# Fitting a helical minibinder to a metal-dependent regulator

A phenylalanine near the C-terminus of the target, a metal-dependent transcriptional regulator from a Thermoproteota archaeon, marks one end of a largely helical site. A 78-residue minibinder lays its first helix along this site, with its third helix touching the far end. All structures and effects here come from computational prediction, and none has experimental confirmation.

Target: MITRAMEDYLETIYWLSKEKGSAKVSDISQTMGVRLPSVSEMMKRLKDKGLVEYEPYGEVTLTEKGREVAMRIAARHELLASFFMALGVEKKIALEDACKVEHDLHPDTLKRLRTFIKFVAERSMFSKFSEYVSEEEEG

Starting binder: DDDDDSNSIDTILYLKLLLDEYATAVVDDDDDDDDAKKRRKELGEKAKSKAEEALKKSGNGEVKETAQATIDFVEFFQ

Backbone model:
């Protein structure tokens, strides 16, 4: 079972690995605002689940399974941000809001939202909604 | 007329939706379940096929970026 906290760490490790080539415990601590001992404890838990490779005071790397999980979370973030932009939200705000809600949105709500997005996109109606918003703002 | 940039929003969202469905199946489905393996393969092929179609037909840079990222993501797990 992977908790929301574990997902946050996996996504952080993923982005740090892409940006810097590695994910150091100190970088994770700084990025997430969490004390080093708590980061180290979580790395042990993730290692026990086969999601990372980690030695104390060393660098953290994602296993194949850990990378699969991290990439799924990143895909969810991208979908949510794109949905907010499709509603007419400015890109910077959409990215910030996607980050805020991806961890707090109840799984059932997210499931229903995905179904709605699929329904609308398959019918090419996001473009029509964009036109509607523009017309309403004009008058 | 399939090169209509007015539908770029829908295309981008549909690609990202397909990728999210695929990524969820990769993580959540049982590797030993043959029906789950078939579903993951079908989802991956669907996402990749839609992305390849979008690369051919769209002149929109963001659509092309999204489509290429979708292909790369699926090919990582294949």
């Amino acid at each position: 079972m992977i908790t929301r906290a574990m997902e946050d760490y996996l996504e952080t490790i993923y982005w740090l690995s892409k940006e810097k080539g590695s994910a150091k415990v100190s970088d994770i601590s700084q990025t997430m605002g969490v004390r080093l001992p708590s980061v180290s404890e979580m790395m042990k838990r993730l290692k026990d689940k086969g999601l990372v490779e980690y030695e104390p005071y060393g660098e953290v790397t994602l296993t194949e399974k850990g990378r699969e999980v991290a990439m799924r979370i990143a895909a969810r973030h991208e979908l949510l941000a794109s949905f907010f932009m499709a509603l007419g939200v400015e890109k910077k705000i959409a990215l910030e809001d996607a980050c805020k809600v991806e961890h707090d949105l109840h799984p059932d709500t997210l499931k229903r939202l995905r179904t709605f997005i699929k329904f609308v996109a398959e019918r090419s109606m996001f473009s029509k909604f964009s036109e509607y918003v523009s017309e309403e703002e004009e008058g | 007329d399939d090169d209509d940039d007015s539908n770029s929003i829908d295309t981008i969202l549909y690609l990202k939706l397909l990728l999210d469905e695929y990524a969820t199946a990769v993580v959540d489905d049982d590797d030993d379940d043959d029906d789950a393996k078939k579903r993951r393969k079908e989802l991956g092929e669907k996402a990749k096929s839609k992305a390849e179609e979008a690369l051919k037909k769209s002149g929109n840079g963001e659509v092309k970026e999204t489509a290429q990222a979708t292909i790369d993501f699926v090919e990582f797990f294949q």

Each step makes swaps in the parent, the best binder so far. Swapped residues belong to the binder, and the partners named for them belong to the target.

## Helix 1 and the surface around target F126

The first step combines D10L, T24L and F76Y. D10 hydrogen-bonds to the target backbone from M125 to S127 and to the S127 side chain, T24 grazes R72, and F76 rests against R67 and M71. Under these swaps, predicted affinity moves downward. L24 meets R72 and Y76 hydrogen-bonds to R67, but L10 keeps only nonpolar contact with F126. Losing the aspartate's hydrogen bonds is a likely cost, though it is not isolated.

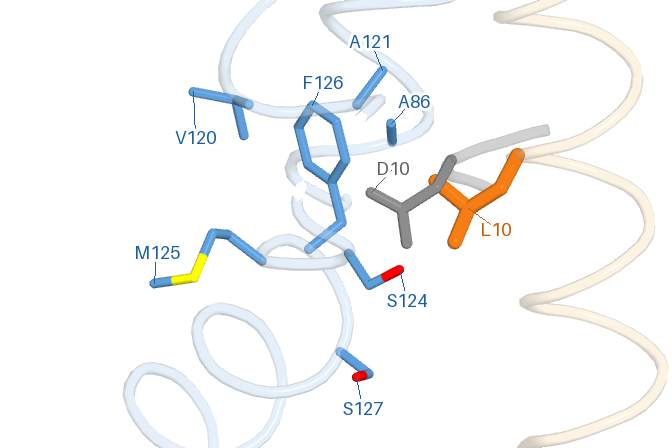
D10L beside target M125, F126 and S127, with the old side chain gray, the new one orange and target residues blue. Only one of the repeated predictions is pictured each time, with dashes for its possible hydrogen bonds; some don't hold up in repeat predictions, and the text doesn't count them.

Next, D10L and T24L come with Y14I, replacing a binder tyrosine that leans on target E122. In their presence, modelled binding appears greatly diminished. No reliable bound arrangement emerges, so new contacts cannot be read. Shortening Y14 may compound the loss at D10.

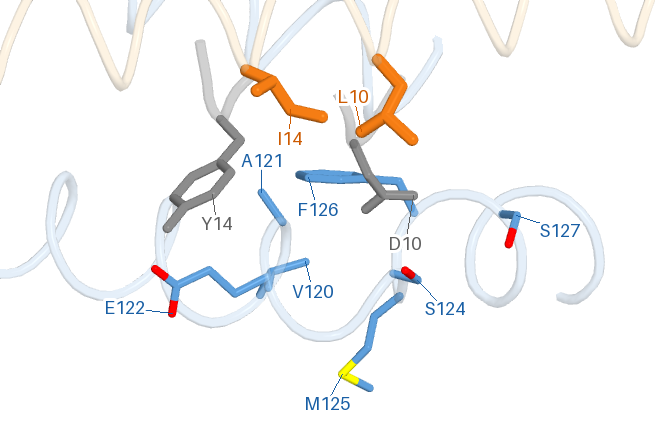
D10L and Y14I near target E122, S124 and F126.

I9Q, D10S and L13Y alter three residues touching target F126; I9 also contacts A86, and L13 reaches S82 and F83. Basically, the trio pushes predicted binding far downward. The model cannot place this binder with confidence. Added polarity in a greasy patch, or serine's shorter reach, could be responsible.

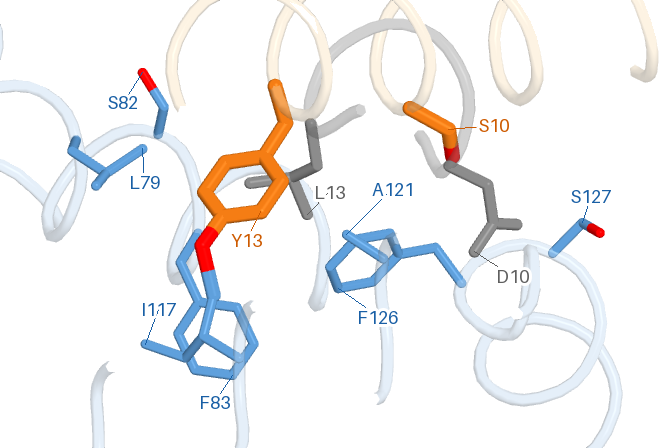
L13Y and D10S among target S82, F83, F126 and S127.

K16L replaces a lysine that lies along target E78 and L79, forming a salt bridge with E78 and a hydrogen bond to S82. The predicted verdict is a steep decline from the parent. Again the placement is uncertain. Leucine can stand in for part of lysine's carbon chain but not its charged tip, which probably matters here.

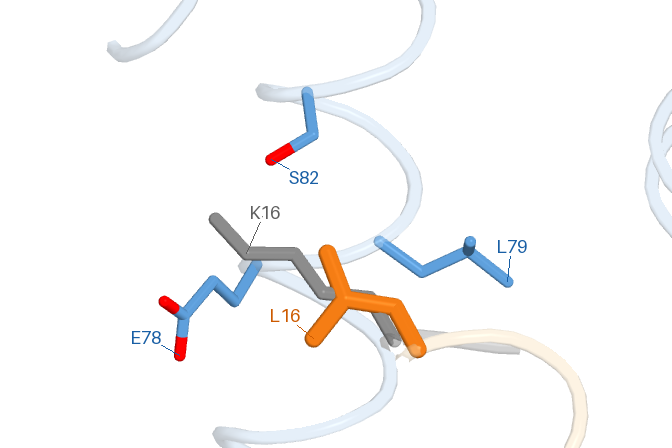
K16L beside target E78, L79 and S82.

## Helix 3 and the edges of the site

The binder is changed by F76E, removing the ring that rests against target R67 and M71. What follows for predicted binding is enhancement. E76 stays against R67 and forms a salt bridge with it, so complementary charge seems to suit this spot better than a ring. This design becomes the parent.

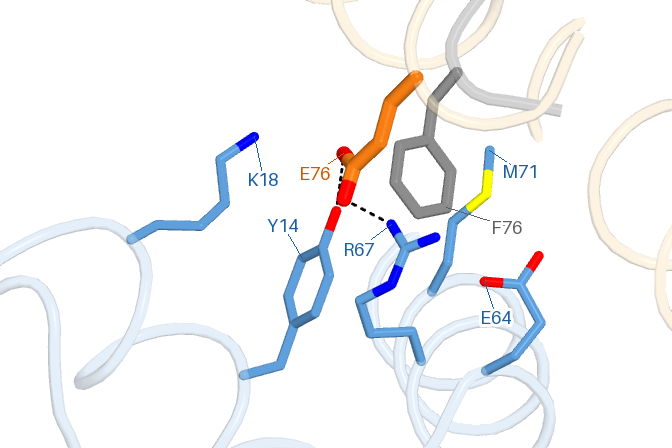
F76E near target K18, R67 and M71.

S8D changes a serine that only brushes target S127. Under this swap, predicted affinity hardly moves. D8 finds no lasting partner, presumably leaving its charge in solvent, and the swap is not kept.

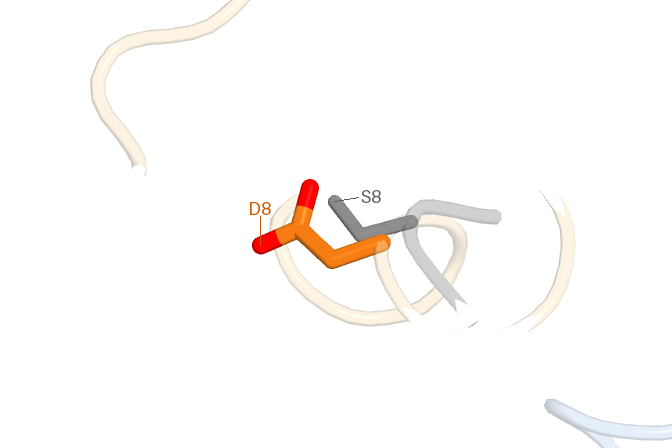
S8D, with no target residue near enough to be drawn.

## The middle of helix 1 and its neighbours

L17I and R40I come together. L17 sits against target L79 and K118, while R40, on helix 2, grazes E68. In their presence, modelled binding appears diminished. I17 keeps its partners and adds R114 and I117, and I40 makes no stable contact. The contacts do not explain the decline, though isoleucine generally favors a helix less than either original residue.

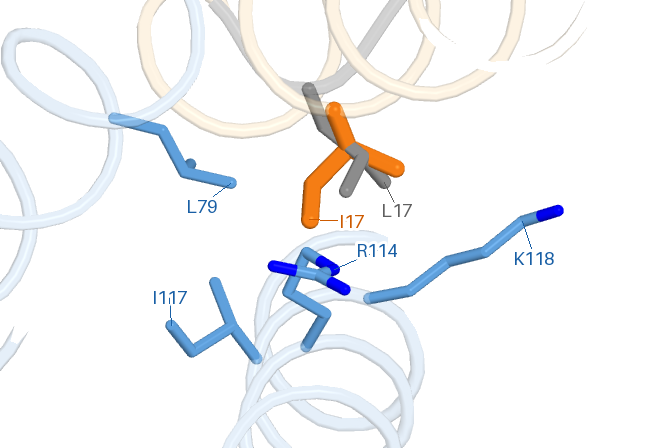
L17I among target L79, R114, I117 and K118.

The next step makes L13Y, K16M and T24Y. In this parent, L13 nestles among target S82, F83, A86, I117 and F126, K16 pairs with E78, and T24 skims R72. Together they push predicted binding sharply downward. No trustworthy complex results. Methionine, like leucine earlier, lacks the lysine's charge, and tyrosine may crowd the pocket around position 13.

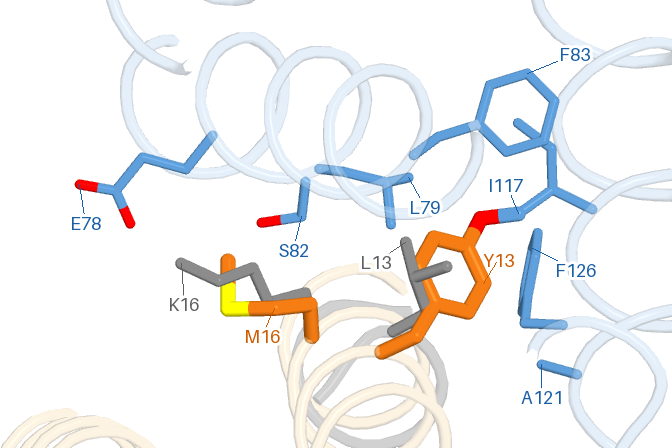
L13Y and K16M facing target E78, S82, F83 and F126.

L19Y enlarges a residue with only fleeting contact to target M71 and A75. The predicted result is a decline from the parent. Y19 settles against A75, but binder K16 loses its packing with E78, suggesting that the ring disturbs its neighbour.

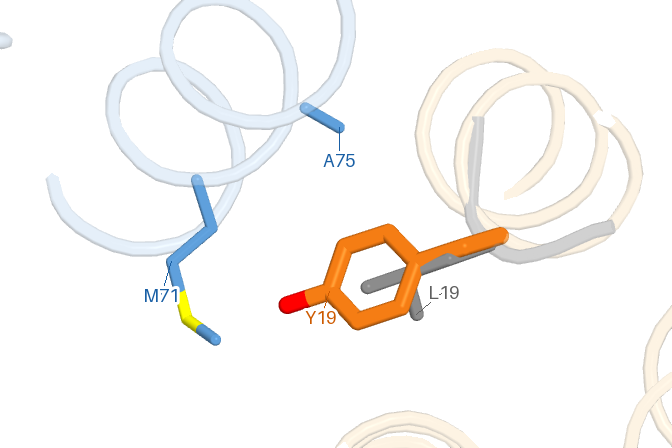
L19Y beside target M71 and A75.

The binder is changed by A23Y and F77W, where A23 sits against target M71 and R72, and F77 covers R67, E68 and M71. What follows is a large predicted impairment. Y23 adds a hydrogen bond to the E68 backbone, but W77 retains only E68, and binder V26 loses contact with that residue. The combined bulk probably spoils a close fit.

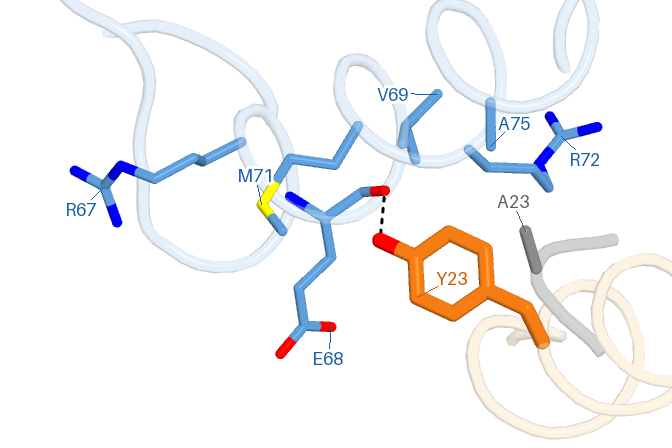
A23Y near target E68, M71 and R72.

I12V, L13F and T24H follow. I12 has no regular partner, L13 fills the pocket beside target F126, and T24 skims R72. Under these swaps, predicted affinity falls a long way. V12 and H24 gain nothing. F13 newly reaches L79 and A121, but binder D10 loses its hydrogen bond to the M125 backbone and K16 leaves L79. The ring may be wedging the helix out of position.

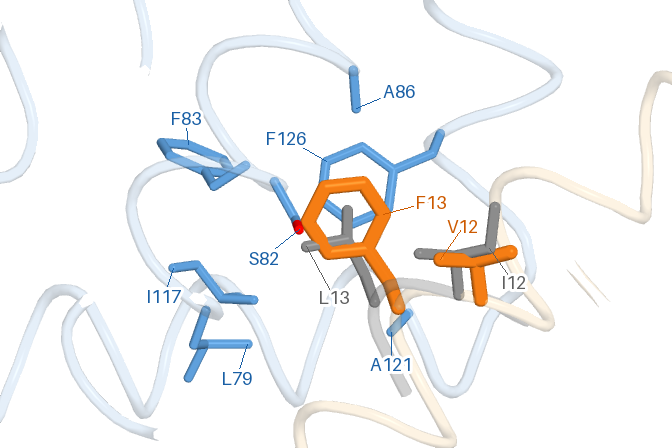
L13F and I12V near target L79, F83, I117 and F126.

## Around target M71 and E78

L19K comes with F73T. L19 brushes target M71 and A75, and F73 lies against the target's Y14 and M71. In their presence, modelled binding appears enhanced. K19 forms a salt bridge with E78, T73 keeps M71, and binder V26 now reaches M71 too. Either the new charge pair or the reduced bulk could help. Both swaps enter the parent.

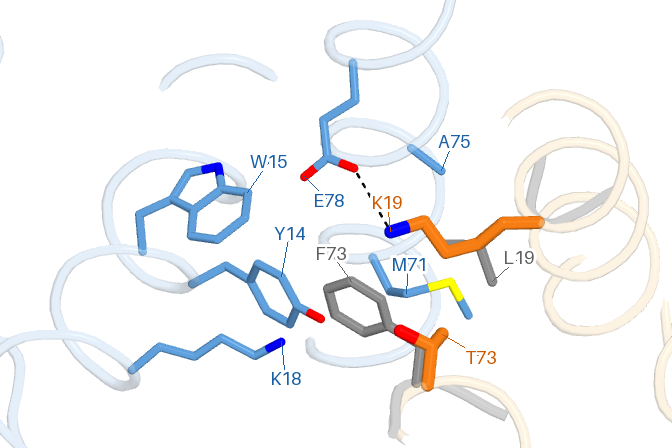
F73T and L19K near target Y14, M71, A75 and E78.

K19E reverses the charge on the lysine now paired with target E78. Basically, it leaves predicted binding where it was. E19 sits near a like charge and binder K16 loses its hydrogen bond to S82, while T24 gains one to R72. The K19 salt bridge therefore seems dispensable, and may not explain the preceding gain. The parent keeps K19.

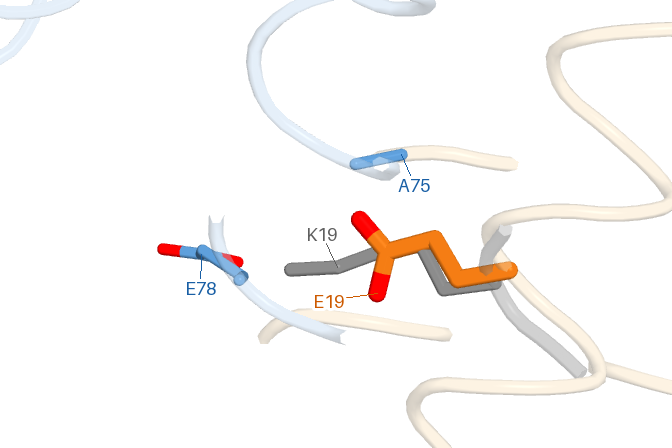
K19E beside target A75 and E78.

## From target S127 to R114

N7Y, I9K and E21L are made together. N7 skims target S124 and S127, I9 lies against A86 and F126, and E21 only grazes K118 in this parent. The prediction is a steep decline. Y7 makes a backbone hydrogen bond to S127 and L21 brushes R114. K9 hydrogen-bonds to S130 but gives up the nonpolar contacts, plausibly a poor trade.

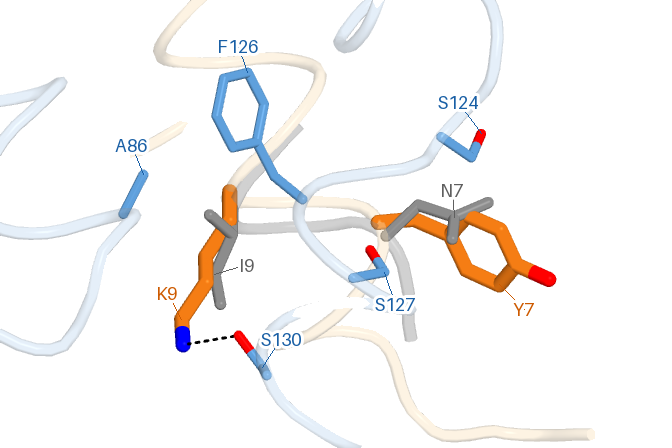
I9K and N7Y near target A86, F126, S127 and S130.

The binder is next changed by I9K and E21L alone, from the same starting contacts. What follows is again a large predicted impairment, so N7Y is not needed for the drop. K9 still trades A86 and F126 for S130, and binder V26 and V27 lose contact with target E68. The whole helix may be shifting.

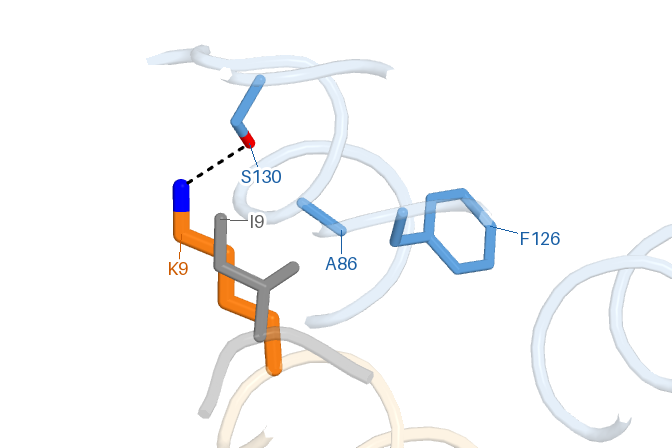
I9K beside target A86, F126 and S130.

D20P replaces an aspartate that touches target L79 and forms a salt bridge with R114. Under this swap, predicted affinity moves far downward. P20 touches A75 and L79, but the salt bridge is gone and binder K16 loses its packing with E78 and L79. Proline also lacks the backbone NH a helix needs, so distortion and lost charge may both contribute.

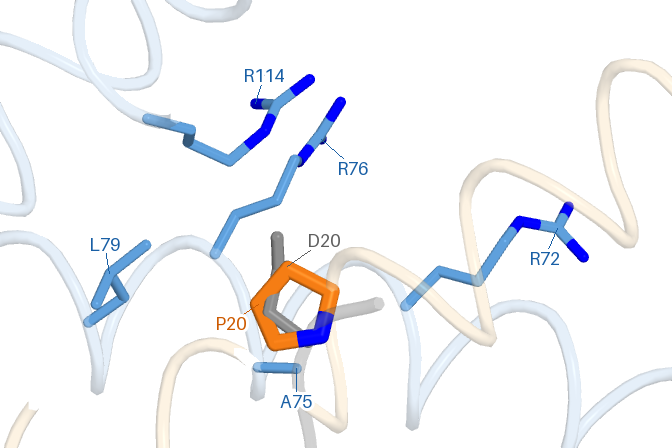
D20P among target A75, L79 and R114.

S6K, E21L and T24E come together. S6 makes a backbone hydrogen bond to target S127, E21 grazes K118, and T24 skims R72. In their presence, modelled binding appears enhanced. K6 only brushes S127, but L21 lies against R114 and E24 forms a salt bridge with it. Surrounding that arginine is a plausible benefit, though no swap is isolated. E21L's presence here also points to I9K as the likelier cause of the earlier drops. All three swaps are kept.

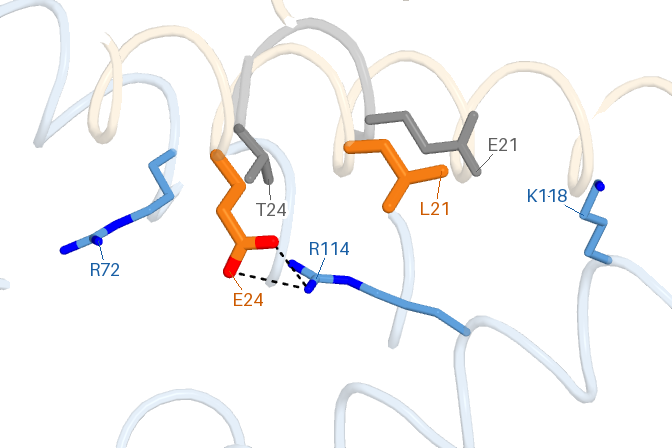
T24E and E21L near target R72, R114 and K118.

## What this target wants

The best design carries S6K, L19K, E21L, T24E, F73T and F76E. Its interface is modelled with confidence, and it is predicted to bind far better than the starting binder.

Final binder: DDDDDKNSIDTILYLKLLKDLYAEAVVDDDDDDDDAKKRRKELGEKAKSKAEEALKKSGNGEVKETAQATIDTVEEFQ

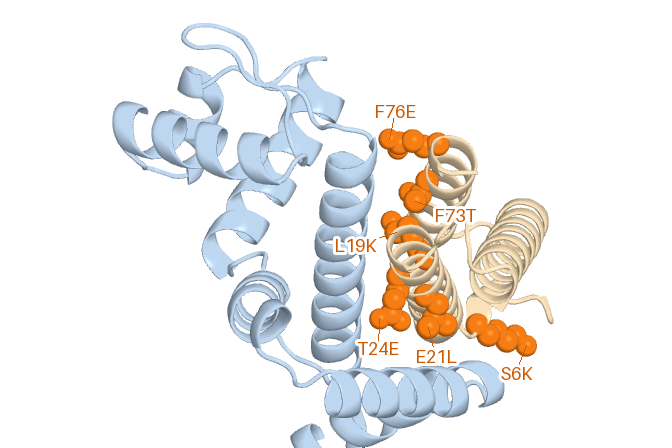
The final complex, with the target pale blue, the binder pale orange and side chains that differ from the start as orange spheres.

The predictions favor aliphatic side chains at binder I9, L13 and L17, covering target F126, F83 and L79, with D10 hydrogen-bonding to the backbone from M125 to S127. Support for these comes from combined swaps. Single swaps support keeping K16 beside target E78 and S82, keeping D20 beside R114, and placing glutamate at 76, where it finally pairs with both K18 and R67.

Binder L21 and E24 appear to suit target R114, while small A23 and T73, along with F77, fit around M71. Position 8 tolerates an acid, and position 19 takes either charge.

The predictions disfavor proline at 20, a nonpolar residue at 16 and tyrosine at 19. Less directly, they argue against polar residues at 9, removing D10, rings at 13, and enlarging 23 and 77 together. Extra contacts are no guarantee of better predicted binding, especially when the neighbouring residues lose theirs.